# Side-chain substitutions in a nanobody against D,D-heptose 1,7-bisphosphate phosphatase

How does a binder cover exposed nonpolar side chains while accommodating the charges beside them? This site on D,D-heptose 1,7-bisphosphate phosphatase, from a Saprospiraceae bacterium, mixes aromatic rings, acidic groups and backbone hydrogen-bonding partners across helices, loops and a short strand. The binder is a nanobody, and each chain is numbered sequentially, without an antibody numbering scheme. Every structure and binding effect described here is computed, not measured.

Target sequence: MILKSSDKSPFCLFMDRDGVINELLPGDYVKNISEFHFRENVLTGLAKLTQLTPYLFIITNQQGIGKGIMSETDLFLVHQYMSEQIIKYGGQLAGIYHCPHLESDDCPCRKPKTGMIEKIYFDFPEILDYPKLLIGDSATDLELGIKIGASCFGMRHGHNTLANWSGYESIEVHQFDEFVEHCIRLENGSTI

Starting nanobody: QVQLVETGGGLVQPGGSLRLSCTASGFAVRFHPMTWYRQAPGKQRELVAVISSDDSDTNYTDSVRGRFTISRDNTKNMVYLQMNSLKPEDTAVYYCNVGNFNSWGQGTQVTVSS

Computed backbone of the complex, before any changes:
């Protein structure tokens, strides 16, 4: 899997939040700032990724809203804190998109459905033909990545040892800075 | 290109009202929570109000709760802040924002003075 950024289009990165950006709360949801903890090297890694592309997106299923465990405003305050810390460390997100629904709602936006990606394409129509990378910590994320033609990365951590994505072509990483190194090498050594 | 243009500010007496408007382009307001911030001279920007993407949830900083109302018109891609019972402490430059885009307009000046 090789990408070149040279004098062509920058790549677009779609990132899961829980288990990639922040520490997963097993069996629970991050509902406030005190429960939100960046994973190791994420803040510095995002700063590096920002130097490679302006198109860094978070796409996150947030079923806790549909369950009534937290509000849209609660999620906004968590994401405001997250964004402020990312900016403080030199990173910059292009956008954050979430699905608040229950899985049983059968909505168009809950991953692996493409509705959040379609919102991104509406907001950023220039990226439709740009190379795409996706990183997530579940088969649901990787399925989405395949659907949209992205090159996929699976984040393995201590809370997803049972996650099986062997049916989806991907590169497995165990730390965020390992993923960032892949992005740097692709940017320096390839054209897509 | 995300752009946010605030209008409707001005000079008003204490107890008066103003309605601020924010015209957004380069993204769909209906997809995002939208916010108003304000910045008084010599102070950091502070969150004033937030409205969820589906309008089901709003929140306000304590000093404006009950006096200010955030709303939006998704068909016009606009956000509003109705400000009632204005106080001198509300004097500031007001900005609308979608927090995850880190794009700021010039804002609109609100001055509450007798």
């Amino acid at each position: 899997m090789i990408l070149k950024s040279s004098d062509k289009s920058p790549f677009c990165l779609f990132m899961d939040r829980d288990g990639v950006i922040n520490e997963l709360l097993p069996g629970d949801y991050v509902k406030n700032i005190s429960e939100f903890h960046f994973r190791e090297n994420v803040l510095t890694g995002l700063a590096k990724l920002t130097q490679l592309t302006p198109y860094l997106f978070i796409i996150t299923n947030q079923q806790g809203i549909g369950k009534g465990i937290m509000s849209e405003t609660d999620l906004f305050l968590v994401h405001q804190y997250m964004s402020e810390q990312i900016i403080k460390y030199g990173g910059q997100l292009a956008g954050i998109y979430h699905c608040p629904h229950l899985e049983s709602d059968d909505c168009p936006c809950r991953k692996p459905k493409t509705g959040m990606i379609e919102k991104i394409y509406f907001d950023f129509p220039e990226i439709l033909d740009y190379p795409k990378l996706l990183i997530g910590d579940s088969a649901t994320d990787l399925e989405l990545g395949i659907k949209i033609g992205a090159s996929c990365f699976g984040m393995r951590h201590g809370h997803n040892t049972l996650a099986n994505w062997s049916g989806y072509e991907s590169i497995e990483v165990h730390q965020f800075d390992e993923f960032v190194e892949h992005c740097i090498r692709l940017e320096n050594g390839s054209t897509i | 290109q995300v752009q946010l243009v605030e209008t409707g500010g001005g000079l008003v007496q204490p107890g008066g009202s103003l309605r601020l408007s924010c015209t957004a382009s380069g993204f769909a307001v209906r997809f995002h929570p939208m916010t108003w911030y304000r910045q008084a001279p010599g102070k950091q920007r502070e969150l004033v109000a937030v409205i969820s993407s589906d309008d089901s949830d709003t929140n306000y900083t304590d000093s404006v709760r009950g006096r200010f109302t955030i709303s939006r018109d998704n068909t016009k891609n606009m956000v509003y802040l109705q400000m009632n019972s204005l106080k001198p402490e509300d004097t500031a430059v007001y900005y609308c924002n979608v927090g995850n885009f880190n794009s700021w307009g010039q804002g609109t000046q609100v001055t509450v003075s007798s």

Each candidate is made from the running best and compared with it.

## Candidate 1: N100V

The binder's N100, in CDR3, lies against target G95 and I96 and hydrogen-bonds to the I96 backbone. With valine here, predicted affinity decreases sharply. No reliable binding pose emerges, so the cause is uncertain, but a side chain that branches next to the backbone may fit poorly.

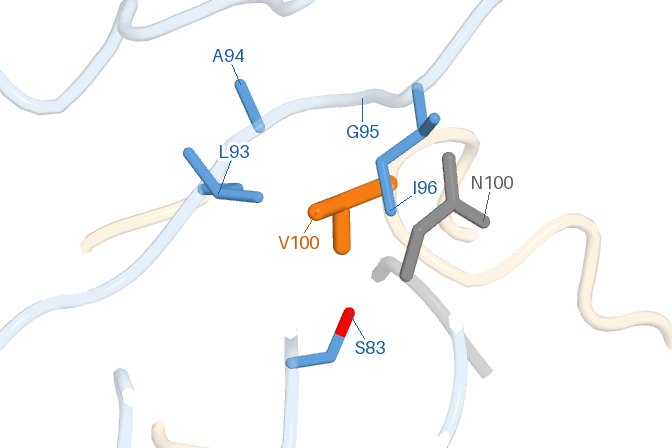
N100V beside target G95 and I96, with the old side chain in gray, the new one in orange and target residues in blue. Only one of the repeated predictions is pictured each time, with dashes for its possible hydrogen bonds; only those that persist from model to model count as bonds in the text.

## Candidate 2: F31L

In CDR1, the binder's F31 rests against target K119, F122 and D123. The leucine candidate is far less likely to bind, by the model, and has no dependable placement. Leucine is also hydrophobic, so the size or flat shape of the ring probably matters.

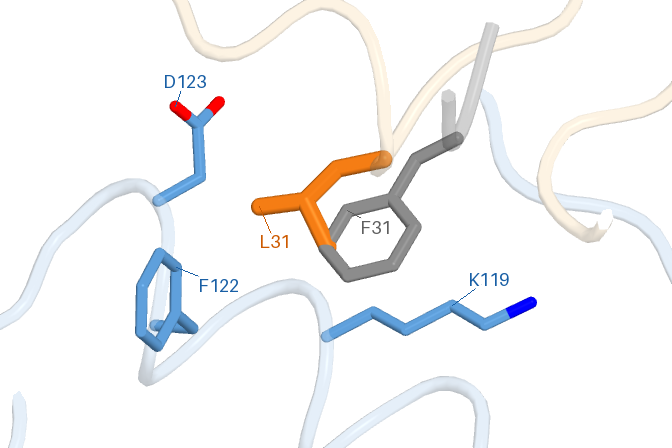
F31L with target K119, F122 and D123.

## Candidate 3: F101R

Arginine replaces the CDR3 phenylalanine that touches target F124. Predicted binding is improved, and this becomes the running best.

R101 hydrogen-bonds to the backbone of target A94, which may suit a long, flexible donor. Meanwhile, binder N100 gives up its bond to target I96 and meets target F76 and H79, so the benefit could also come from a shift of the loop.

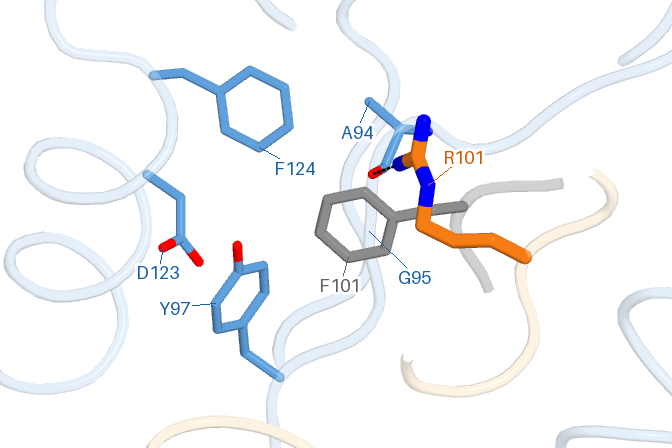
F101R near target A94 and F124.

## Candidate 4: N100F

Binder N100 now contacts target F76 and H79 and hydrogen-bonds to the F76 backbone. Phenylalanine greatly reduces predicted binding. The ring only grazes target A94 and G95, and binder F27 loses contact with target D123. In this sequence context, the ring seems to find no snug position to make up for the asparagine's contacts.

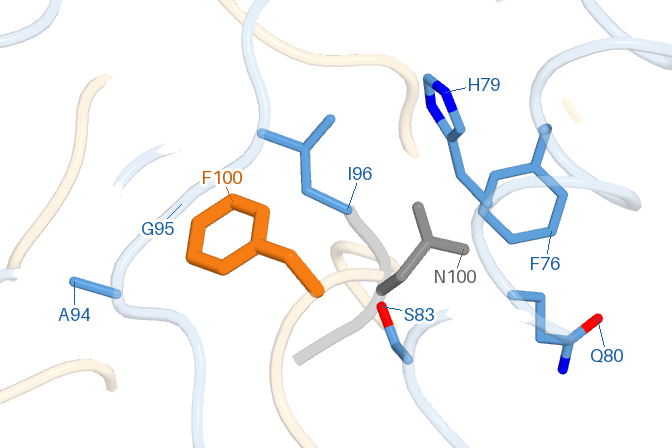
N100F among target F76, H79, A94 and G95.

## Candidate 5: P33F+S56T+N100G

On the binder, P33 in CDR1 touches target F76, S56 in CDR2 brushes target E72, and N100 engages target F76 and H79. Predicted affinity increases, and all three substitutions join F101R in the running best.

F33 reaches target E72, L75, F76 and H98, while the G100 backbone hydrogen-bonds to target Q80. T56 has no lasting contact, and binder D57 loses a bond to target S71. Broader packing by F33 is a plausible contributor, but this candidate cannot separate the three effects.

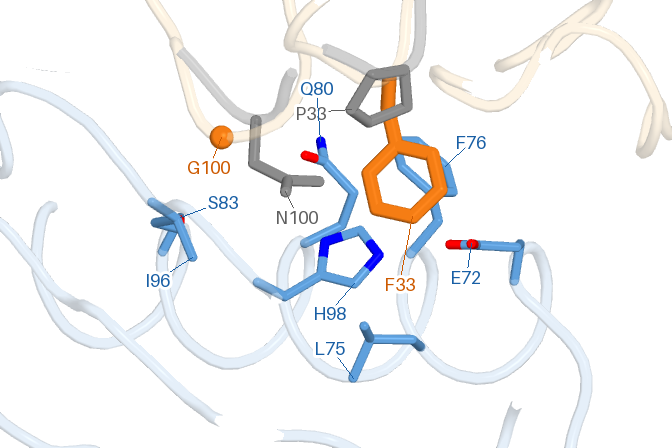
P33F and N100G with target E72, F76, Q80 and H98.

## Candidate 6: A28G+R30L+V50P

Binder A28 touches target F122 and bonds through its backbone to target D123. Binder R30 skims the same F122, and V50 meets target F76. Predicted binding is greatly reduced, with no convincing pose. Glycine may loosen CDR1 or proline may disturb the strand leading into CDR2, though no single substitution can be blamed.

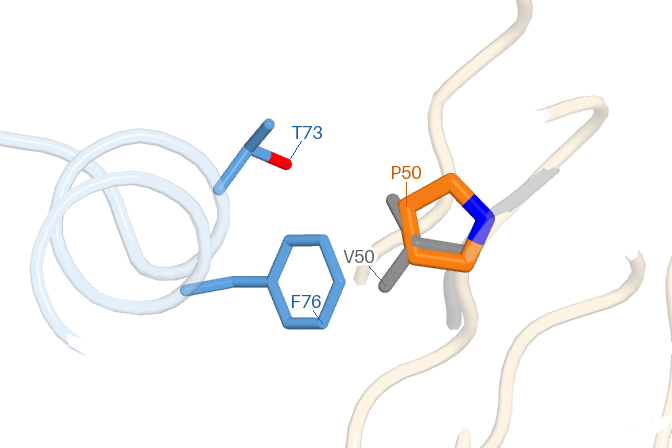
V50P, overlaid on the earlier design's pose, near target T73 and F76.

## Candidate 7: H32Y

The binder's H32 lies against target Y97 and hydrogen-bonds to target D123. Tyrosine makes the nanobody far less likely to bind, by the model, and leaves its placement uncertain. The compact histidine ring may serve both partners at a spacing that the longer tyrosine cannot match.

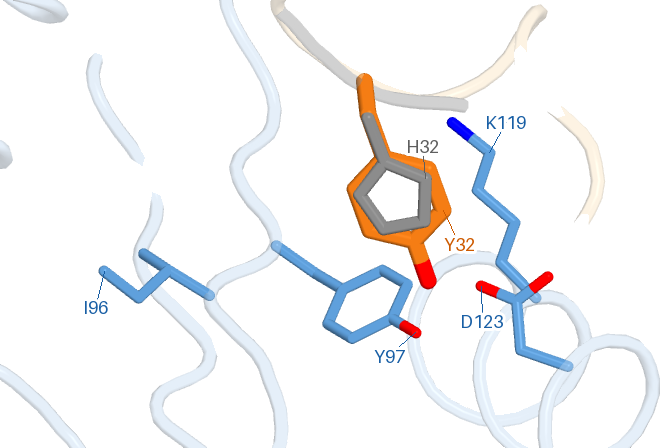
H32Y, overlaid on the earlier design's pose, with target Y97 and D123.

## Candidate 8: F27H+S52H+D57Y

Binder F27 touches target D123. In CDR2, S52 and D57 touch target E72, and D57 also hydrogen-bonds to the target's T73 side chain and E72–T73 backbone. Predicted affinity decreases steeply, and the model settles on no trustworthy complex. Bulky rings could disrupt this close polar network, but their effect is entangled with that of F27H.

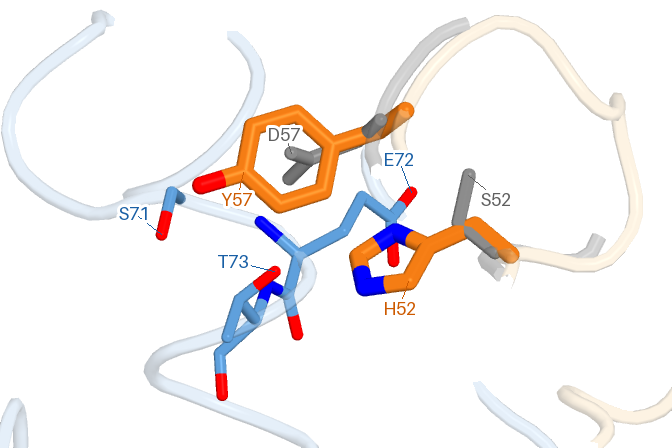
S52H and D57Y, placed in the earlier design's pose, beside target S71, E72 and T73.

## Candidate 9: V50I

Isoleucine adds one carbon to binder V50, which sits against target F76. Predicted binding is reduced. I50 reaches target T73 as well as F76, and binder R101 regains its backbone partner, target A94, but binder G100 loses its bond to target Q80. The extra bulk may nudge the interface out of its preferred fit.

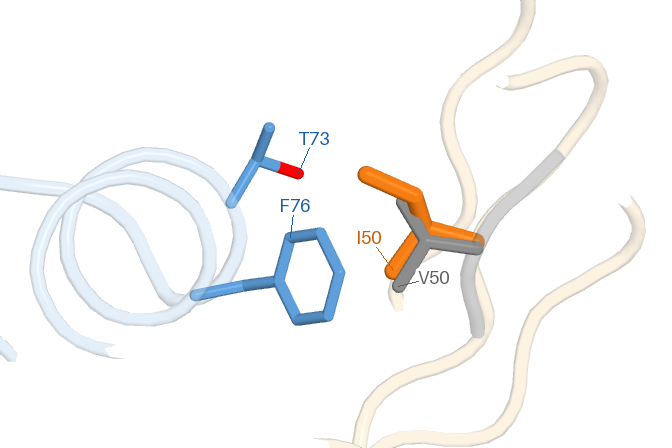
V50I with target T73 and F76.

## Candidate 10: F33L+G100N+R101Q

In the running best, F33 spans target E72, L75, F76 and H98, G100 bonds to target Q80, and R101 has no persistent partner. This candidate is much less likely to bind, by the model.

L33 keeps only target E72 and F76. N100 contacts target F76, H79 and I96, and N100 and Q101 bond to the target backbone at F76 and A94, respectively. These bonds apparently fail to offset the losses, although each substitution's share is unknown.

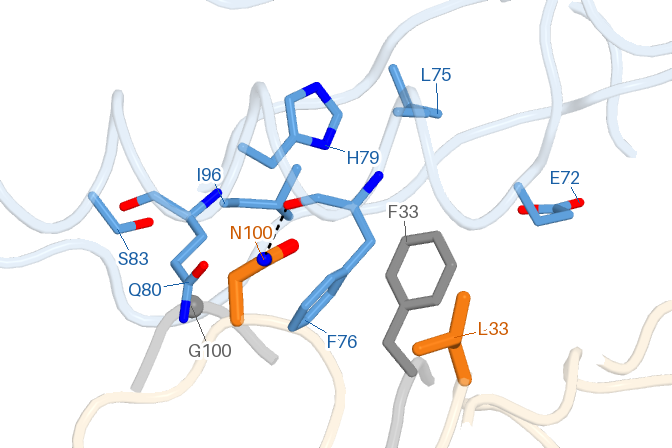
F33L and G100N among target E72, F76, H79 and I96.

## Candidate 11: G26L+F31Q+G100S

Binder G26 scarcely reaches target D123, F31 covers target K119 and F122, and G100 bonds to target Q80. Predicted affinity decreases greatly, with no reliable pose to inspect. Removal of the F31 ring is a suspect, given candidate 2, but replacing either glycine could also strain a loop.

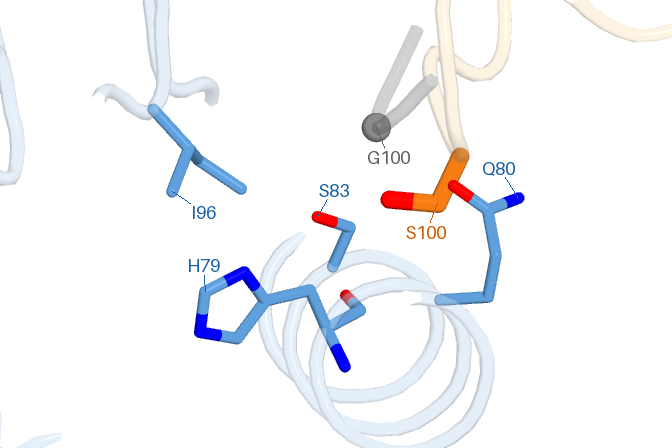
G100S, superposed on the earlier design's pose, near target H79, Q80 and I96.

## Candidate 12: N102V

The CDR3 residue N102 leans on target I87. With valine, predicted binding is strongly reduced, and the complex is poorly defined. The contacts do not explain this, since valine would seem a natural neighbor for isoleucine. Asparagine may instead help the loop hold its shape.

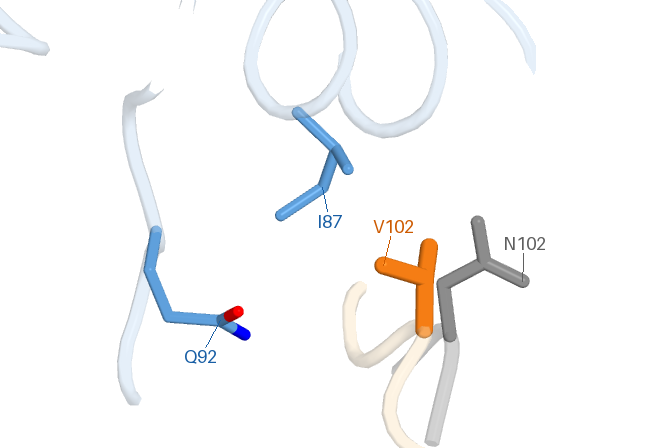
N102V beside target I87 and Q92.

## Candidate 13: F27V+R30K+F31M

Within CDR1, F27 contacts target D123, R30 lightly touches target F122, and F31 lies on target K119 and F122. By the model, the triple substitution is far less likely to bind, and no clear pose results. Losing two rings may remove both packing and loop support, though none of the changes is tested alone.

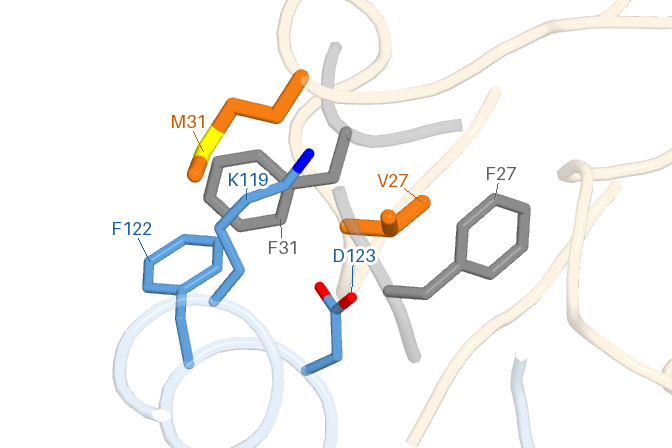
F27V and F31M with target K119, F122 and D123.

## Candidate 14: F33Y

Tyrosine adds a hydroxyl to the binder ring that contacts target E72, L75, F76 and H98. Predicted affinity decreases. Y33 hydrogen-bonds to the side chain and backbone of target E72 but no longer touches L75, and binder R101 again bonds to target A94. The new bonds may not repay the cost of accommodating the hydroxyl and removing it from water.

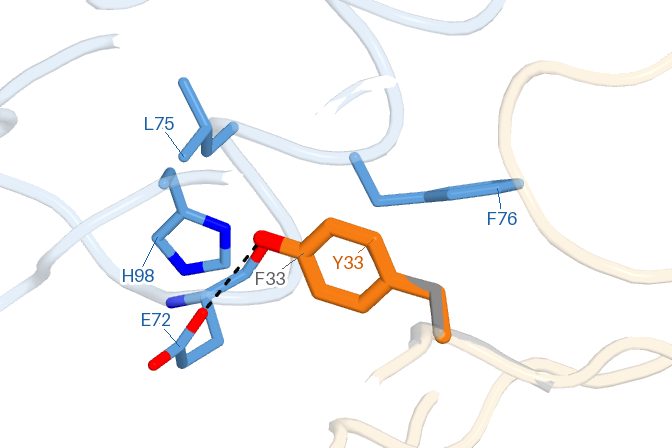
F33Y among target E72, L75, F76 and H98.

## Candidate 15: G100F

Binder G100 has no side chain to offer and bonds to target Q80 through its backbone. With phenylalanine, the nanobody is more likely to bind, by the model, and G100F enters the running best.

The ring nestles against target F76, H79, Q80 and I96. Binder F27 also gains contact with target F124, and binder D57 packs against target T73. The same ring found little to touch in candidate 4, which lacks only P33F and S56T. Those changes, more plausibly the one at 33, seem to let F100 seat itself.

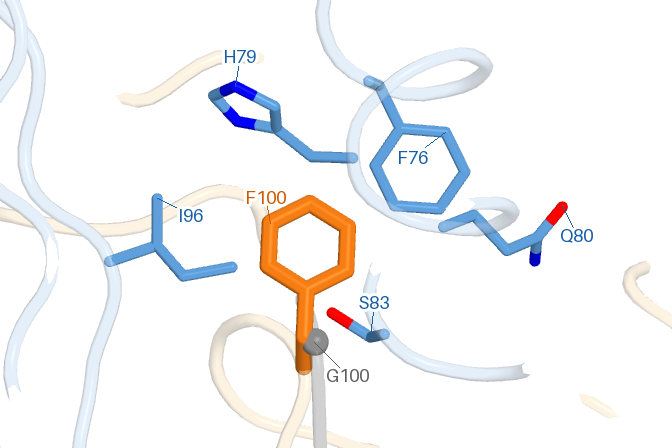
G100F with target F76, H79, Q80 and I96.

## Candidate 16: F31W

Tryptophan enlarges binder F31, which now touches target K119, F122 and D123. Predicted binding is reduced. W31 keeps K119 and F122, adds target Y97 and hydrogen-bonds to D123, so the contacts give no evident reason. The larger ring may crowd binder H32, which also uses Y97 and D123.

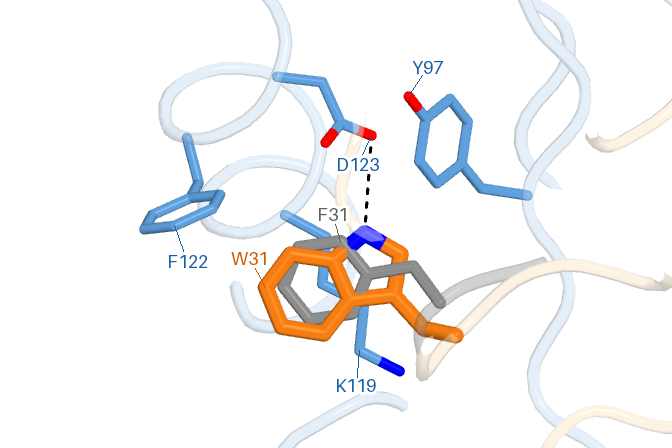
F31W near target Y97, K119, F122 and D123.

## Candidate 17: F31L

Leucine again replaces the binder ring lying on target K119, F122 and D123, this time with F33 and F100 present. Predicted affinity decreases sharply. L31 retains K119 and F122 but misses D123, while binder V50 picks up target T73. A large loss in both backgrounds suggests that this patch favors the reach and flat face of phenylalanine.

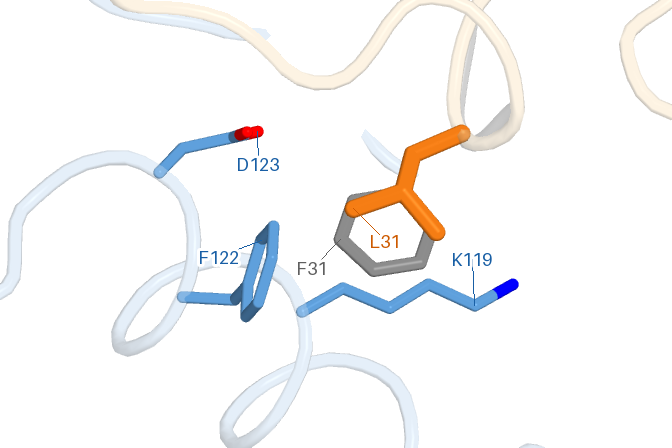
F31L beside target K119, F122 and D123.

## Candidate 18: F33L

Binder F33 contacts target E72, F76 and H98 in the running best. Predicted binding is greatly reduced by leucine, which touches only F76. Binder F27 and D57 lose their packing against target F124 and T73, respectively. Binder R101 meets target F124, and binder D54 no longer sits near the like-charged target E72, but neither change compensates. The ring appears to bridge the target's helix and strand and to steady contacts farther away.

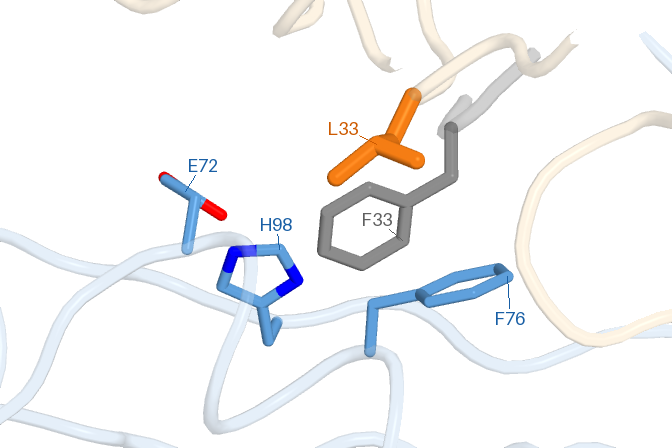
F33L with target E72, F76 and H98.

## The resulting nanobody

The overall best is candidate 15, which carries P33F+S56T+N100F+F101R relative to the start. Its predicted binding is greatly improved over the starting nanobody, and its interface is modelled with confidence.

Final sequence: QVQLVETGGGLVQPGGSLRLSCTASGFAVRFHFMTWYRQAPGKQRELVAVISSDDTDTNYTDSVRGRFTISRDNTKNMVYLQMNSLKPEDTAVYYCNVGFRNSWGQGTQVTVSS

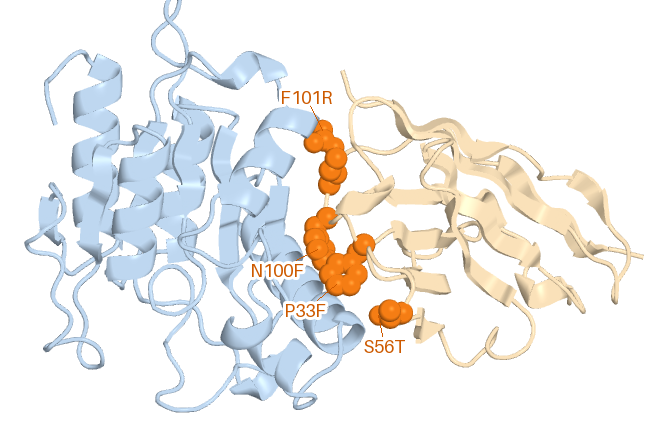
The whole final complex, with the target in pale blue, the binder in pale orange and side chains that differ from the start as orange spheres.

## What this target wants from a binder

The predictions favor phenylalanines at binder positions 33 and 100, both against target F76. F33 extends to target E72 and H98, and F100 to target H79, Q80 and I96. Context matters, since F100 is favored only with F33 and T56 present. Binder T35, L47 and V50 also surround target F76, and framework Y37 bonds to target Q80.

Around target K119, F122 and D123, phenylalanine is preferred at binder position 31 over leucine or tryptophan. Histidine is preferred over tyrosine at 32, where it joins the binder's A28 backbone in bonding to target D123. Asparagine is favored over valine at binder position 102, beside target I87.

Binder F27 packing and the D57 hydrogen bonds to target S71–T73 complete the main contacts, though neither position is varied alone. R101 improves predicted binding when introduced but has no steady contact in the final model, and T56 has no demonstrated role.

The predictions argue against trading the rings at binder positions 31 and 33 for leucine, adding a hydroxyl at 33, or enlarging V50 to isoleucine. They appear to reward a close fit of shape more than additional hydrogen bonds.